Minibinder variants against the sulfur carrier protein ThiS

Target, ThiS from Shewanella: MNMAREMSETEDETIKVSINDERVNLEKDLTIEQLLHSRNIAVNSVAVVCNARVITKSEWSKRLCIQGDEFEIFAVVAGG

Starting binder, 80 residues: PNASSLSEEEFNRIYKRQVRKFGKILLKTMKELGVDEEIIKMVKRELQKIKSAKEFSKFLAFVDELLENVKKKKAKAKKQ

In silico complex, binder last:
């Protein structure tokens, strides 16, 4: 049934964000740095864009992911 | 063997969209920060030269440093 209700309206233990156009549920109070770590992304070779703005590395440990954030993560895969 | 050994054609197939997308966002960010147009033109030229994973990785590191310096300069000016 695709006329589903929004069941998460009362319990806000998670937030909904977009990462590279994929909808993702995240724990509340994650920083961008923690998000990258949870996805096994090496932080030395990435750029992070949030809401159409480049977020520098010095901000990653300070910037909390918030409801509705739209992330684009630009990474060079080291192969393997 | 690793991803750094990708031919230019393989790199373009895998990363061309990412480089282009990041470049548009970066140029917009730089304009919003008031970066000099000559620097923006130089960055645009450097984006077009990226033909390998190594070059893209170096470009990402360069961008982070560039934007950090711009933000630092603007913060110092506002304190005056």

The site on ThiS combines a hydrophobic strand surface (A47, V49, F74) with loops carrying A52, R53, V54 and V76. Around it lie the acidic D21 and E72 and a polar stretch from T56 to E59. The binder covers the site with helices 1 and 3. All structures and effects on binding here are computed, not measured. Each variant is made from, and compared with, the current lead, initially the starting binder. All substitutions are in the binder.

1. Q18R with D64N gives stronger predicted binding. On helix 1, R18 keeps the glutamine's contact with target F74, adds a salt bridge to target E72 and hydrogen-bonds to the I73 backbone. On helix 3, N64 moves its hydrogen bond from the backbone of target K57 to that of V46. A positive charge plausibly suits this acidic edge, though either substitution could supply the gain. Both carry forward.

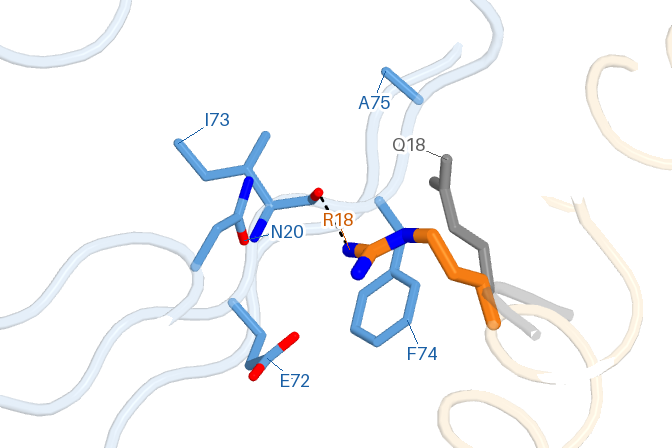
Q18R near target E72, I73 and F74, with the old side chain gray, the new one orange and target residues blue. Only one of the repeated predictions is pictured each time, with dashes for its possible hydrogen bonds; the discussion ignores those that don't recur across predictions.

2. Y15E with E32Q is expected to hurt. Both helix 1 positions lose their partners: Y15 lay against target V76, and E32 formed a salt bridge with target R53. Glutamate is probably a poor neighbor for valine, and neutral glutamine cannot replace the ion pair. The current lead stays.

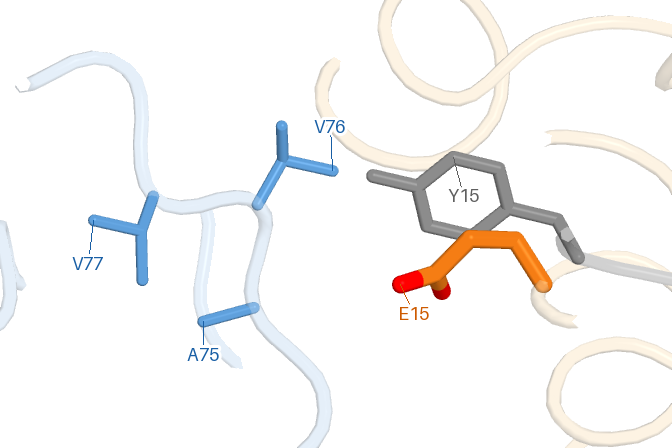
Y15E near target A75, V76 and V77.

3. With L26M and L67W, the modelled interaction gets much weaker. M26 gives up the leucine's slight contact with target V54, while W67 on helix 3 touches both V54 and target T56. Binder T29 loses its hydrogen bond to the V54 backbone, and binder E32 its salt bridge to R53. The bulky indole may push helix 1 off this loop.

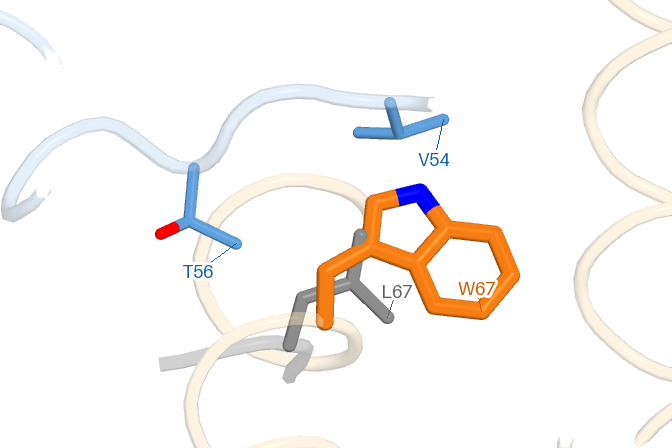
L67W beside target V54 and T56.

4. F56I with E68A is a much poorer predicted binder. On helix 3, F56 touched target F74 and V76, but isoleucine reaches only V76. E68 hydrogen-bonded to target S58 and the backbone of K57 and S58, whereas alanine merely grazes target T56. Less hydrophobic cover and the missing carboxylate could both contribute.

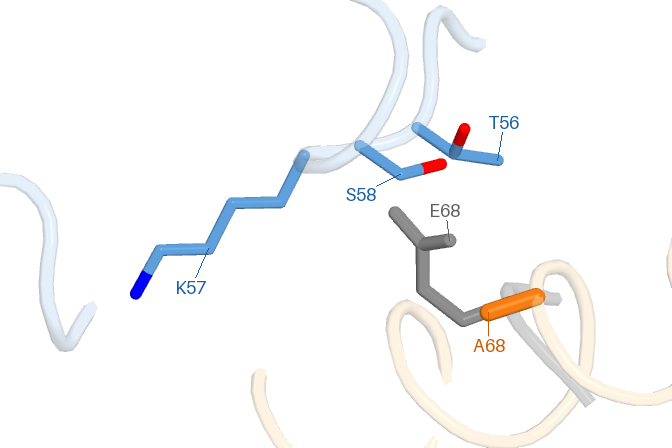
E68A beside target T56, K57 and S58.

5. I25F with A61L is predicted to stabilize the complex. On helix 1, F25 keeps the isoleucine's contacts with target V49 and A52 and trades R53 for E72 and F74, so the ring likely covers the hydrophobic strands more fully. L61 on helix 3, like the alanine, only brushes target S45. Binder N64 switches to the target K57 backbone, and binder Y15 leaves V76. The pair, whose effects are not separated, joins Q18R and D64N in the current lead.

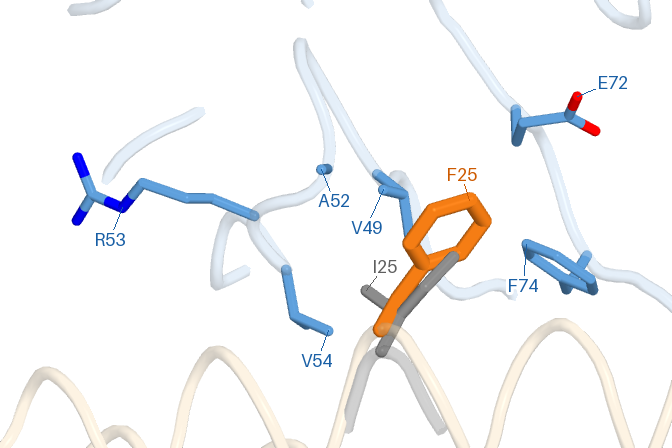
I25F among target V49, A52, E72 and F74.

6. Predicted binding is weaker with F25I and L61K. The restored isoleucine returns to target R53 and loses E72 and F74, while K61 only skims target N44 and S45. Binder N64 also swings back to the V46 backbone. This reversal fits a preference for the ring at position 25, although the lysine may share the cost.

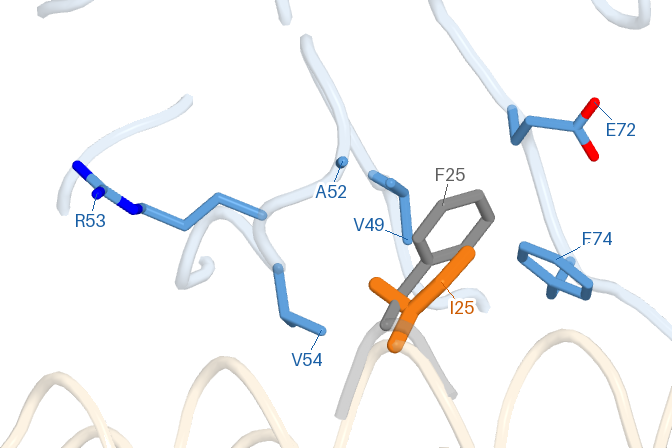
F25I among target V49, A52, R53 and F74.

7. A3L with K49R leaves predicted binding about the same. A3, in the N-terminal loop, only brushed target V76 and V77, and leucine finds no lasting partner. Position 49 on helix 2 makes no steady contact as lysine or arginine. Both seem peripheral, and neither substitution is kept.

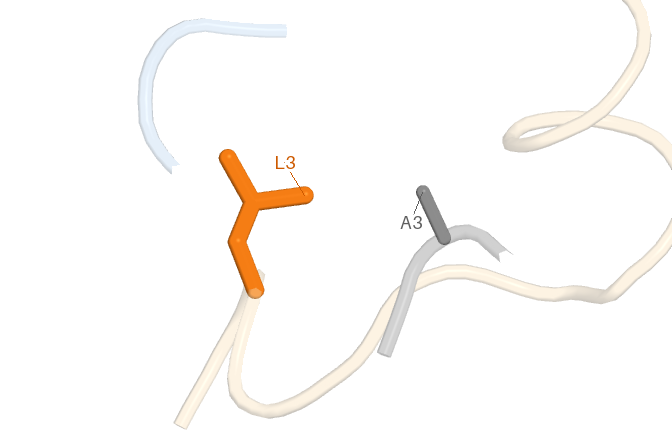
A3L, with the old binder laid onto the new pose and no target residue close enough to draw.

8. K21R with F22E is predicted to destabilize the complex severely. The variant has no reliable bound arrangement, so its contacts cannot be read. In the current lead, these helix 1 neighbors do different jobs: K21 forms salt bridges with target D21 and E72, and F22 rests on target A47, V49 and F74. Arginine retains the charge, but glutamate would put a carboxylate on a nonpolar surface, which is probably costly.

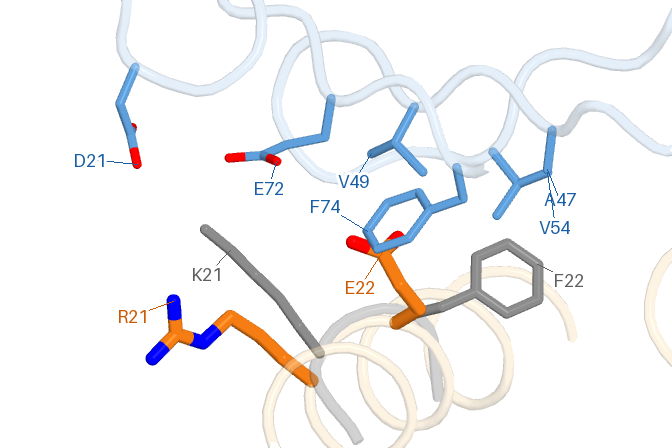
F22E and K21R laid onto the earlier design's pose, near target D21, V49, E72 and F74.

9. F25R with L67V makes the modelled interaction far weaker, and the binder cannot be placed with confidence. Arginine would bring charge to the surface that F25 covers around target V49 and A52. Valine, shorter than leucine, may fail to reach target V54 and T56.

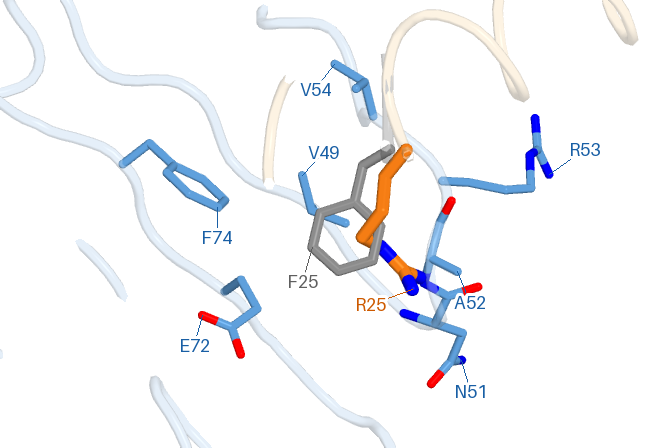
F25R laid onto the earlier design's pose, near target V49, A52 and F74.

10. N2Q with L67E is expected to hurt greatly. No dependable docking emerges. N2, in the N-terminal loop, had only a glancing contact with target A78 and G79, while L67 sat against target V54 and T56. A charge beside V54 is a plausible cause, though it is not tested alone.

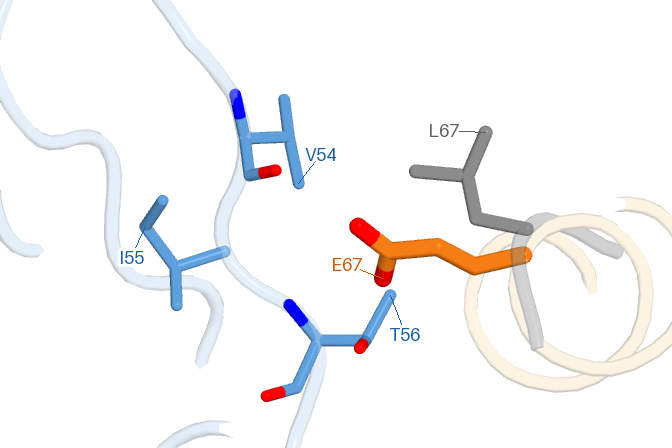
L67E laid onto the earlier design's pose, near target V54, I55 and T56.

11. F22W with L67F yields a poorer predicted binder. W22 keeps target A47 but exchanges V49 and F74 for V54, and F67 keeps target T56 but loses V54. The salt bridges from binder R18 to target E72 and binder K21 to target D21 also disappear. Both replacements are hydrophobic, which suggests that shape matters here as well.

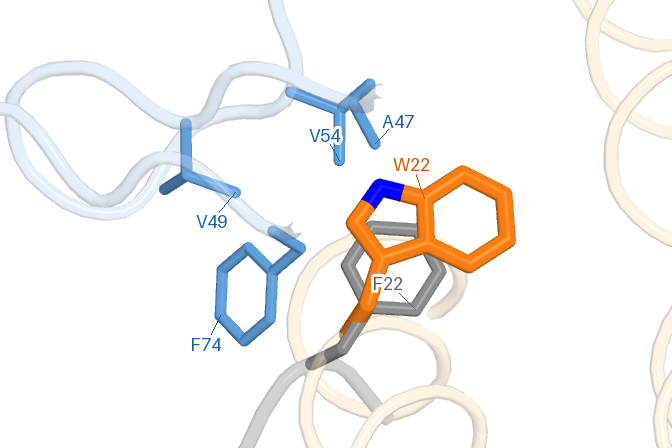
F22W among target A47, V49, V54 and F74.

12. Predicted binding is far weaker with R18E and L67E, and the binder's position becomes uncertain. E18 would face target E72 with a like charge where arginine formed a salt bridge. E67 again puts a carboxylate where leucine met target V54. Either could disrupt the interface.

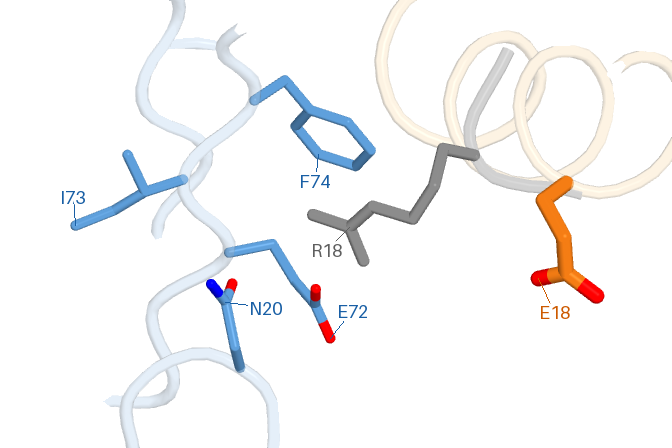
R18E laid onto the earlier design's pose, near target E72, I73 and F74.

13. N2D with E68K is predicted to be strongly destabilizing. There is no trustworthy model of the complex. N2 sat at the fringe, whereas E68 hydrogen-bonded to target T56 and to the side chain and backbone of S58. Lysine cannot accept hydrogen bonds, so it probably cannot fill that role, although the effect of D2 is unknown.

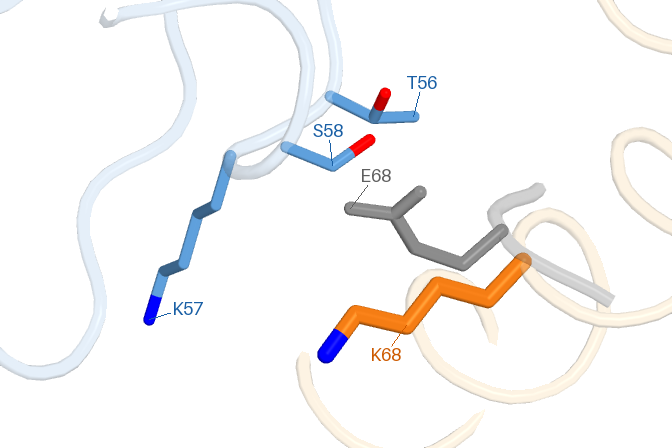
E68K laid onto the earlier design's pose, near target T56, K57 and S58.

14. The modelled interaction gets weaker with L26M and L60N. Position 26 brushes target V54 either way. On helix 3, L60 lightly touched target S45, A47, F74 and A75, while N60 settles against A47 alone. Binder R18 loses its salt bridge to E72, and binder K71 its hydrogen bond to target T56. The local contacts do not readily explain those losses.

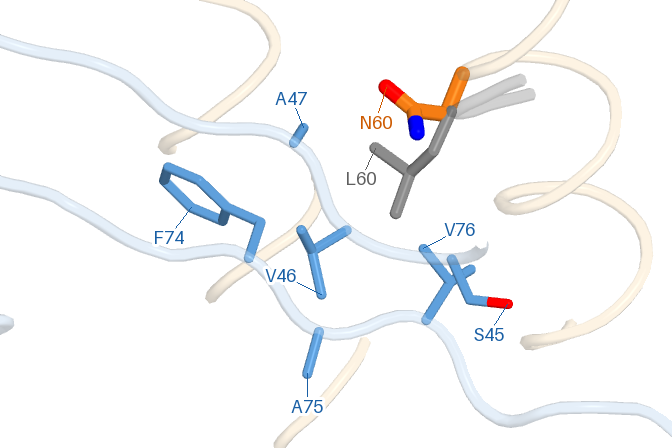
L60N near target S45, A47, F74 and A75.

15. F25I with K28P is a far poorer predicted binder. I25 again loses target E72 and F74, and proline drops the contact K28 made with target A52. Binder T29 no longer hydrogen-bonds to the V54 backbone. Proline may distort helix 1, which would explain a larger loss than in variant 6, where F25I had a different partner.

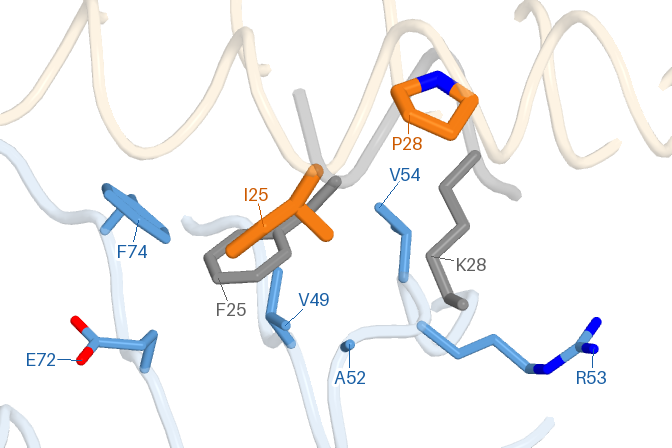
F25I and K28P near target V49, A52, R53 and V54.

16. K21M with E68Y is expected to hurt badly. M21 still touches target F74 but cannot form the salt bridges to target D21 and E72. Y68 leans on target S58 without the glutamate's hydrogen bonds, and binder K71 loses its bond to target T56. Nonpolar contact appears not to compensate for polar links lost on both sides of the site.

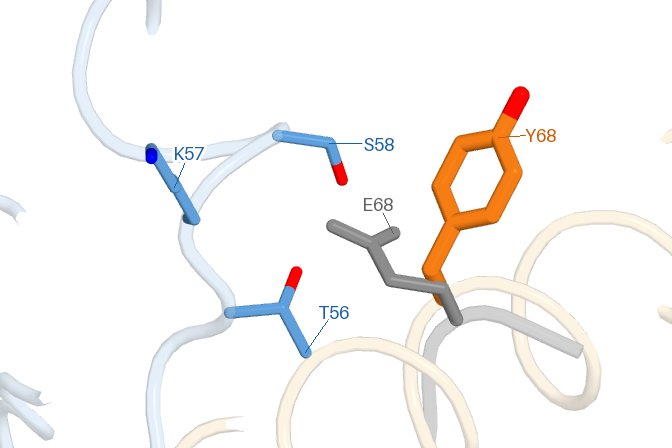
E68Y beside target T56, K57 and S58.

17. With F22L and F25E, predicted binding is much weaker. L22 retains only target V49, while E25 leaves the strands and touches target A52 and R53. The binder shifts, and its R18 gains a salt bridge to target D21 but loses I73 and F74. Removing both rings likely leaves the hydrophobic center poorly covered.

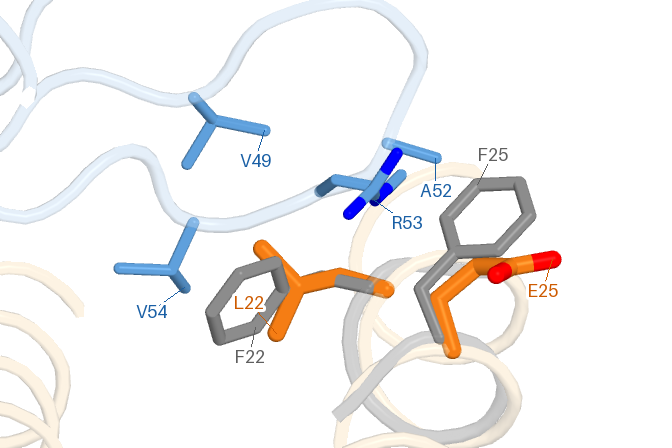
F25E and F22L near target V49, A52, R53 and V54, with the old binder laid onto the new pose.

18. F22I with L67Y is predicted to destabilize the complex greatly. I22 keeps target V49 and F74 but trades A47 for A52, and Y67 touches target V54 and T56 as leucine did. The binder nevertheless moves, and its K21 loses the salt bridges to target D21 and E72. The altered side-chain shapes may seat the helices differently.

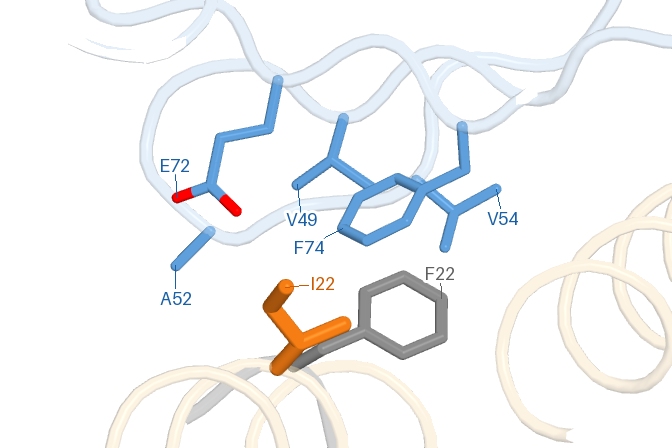
F22I near target V49, A52 and F74, with the old binder laid onto the new pose.

19. R18G with F22M makes the modelled interaction far weaker. Glycine forfeits the links to target E72 and I73 and hardly reaches F74. M22 keeps F74 but loses target A47 and V49, and the binder changes position. Glycine may also loosen helix 1, while flexible methionine probably fills the site less well than a ring.

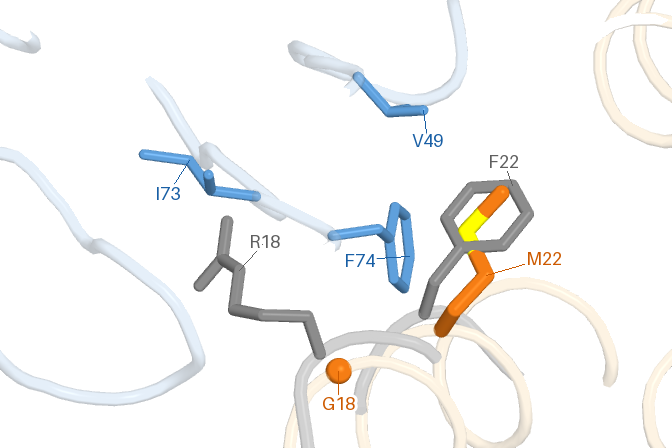
F22M and R18G near target V49, I73 and F74, with the old binder laid onto the new pose.

The best design overall is variant 5, carrying Q18R, I25F, A61L and D64N. Its interface is modelled with confidence, and its predicted binding is far stronger than that of the starting binder.

Final binder: PNASSLSEEEFNRIYKRRVRKFGKFLLKTMKELGVDEEIIKMVKRELQKIKSAKEFSKFLLFVNELLENVKKKKAKAKKQ

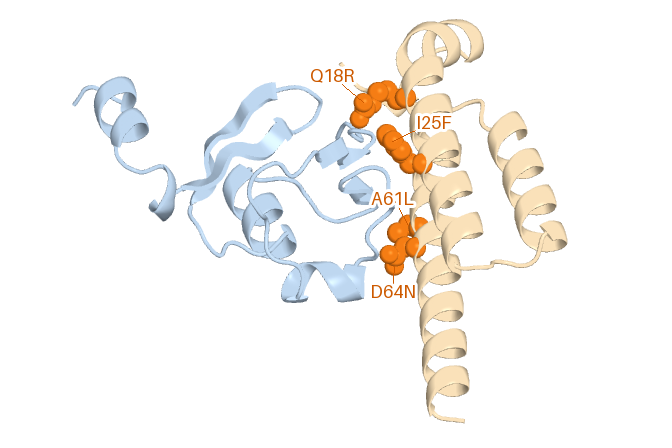
The final complex, with the target pale blue, the binder pale orange and the side chains that differ from the start as orange spheres.

The predictions favor a hydrophobic center held between polar edges, although every variant changes a pair of residues, so preferences at single positions are inferences. At the center, they favor binder F22 and F25 over target A47, V49, A52 and F74, with binder L67 against V54 and T56 and binder F56 against V76. The acidic edge, target D21 and E72, suits long basic side chains, binder R18 and K21. The opposite edge suits hydrogen-bond partners: binder E68 for target T56 and S58, N64 for the K57 backbone, and K71 for T56 and, through a salt bridge, E59. Binder T29 and E32 hold the target loop at V54 and R53.

The predictions disfavor charge at binder positions 22, 25 and 67, and even hydrophobic replacements there appear only in poorer predicted binders. They also argue against removing or reversing the charges at 18, 21, 32 and 68, and against proline or glycine in the contacting part of helix 1.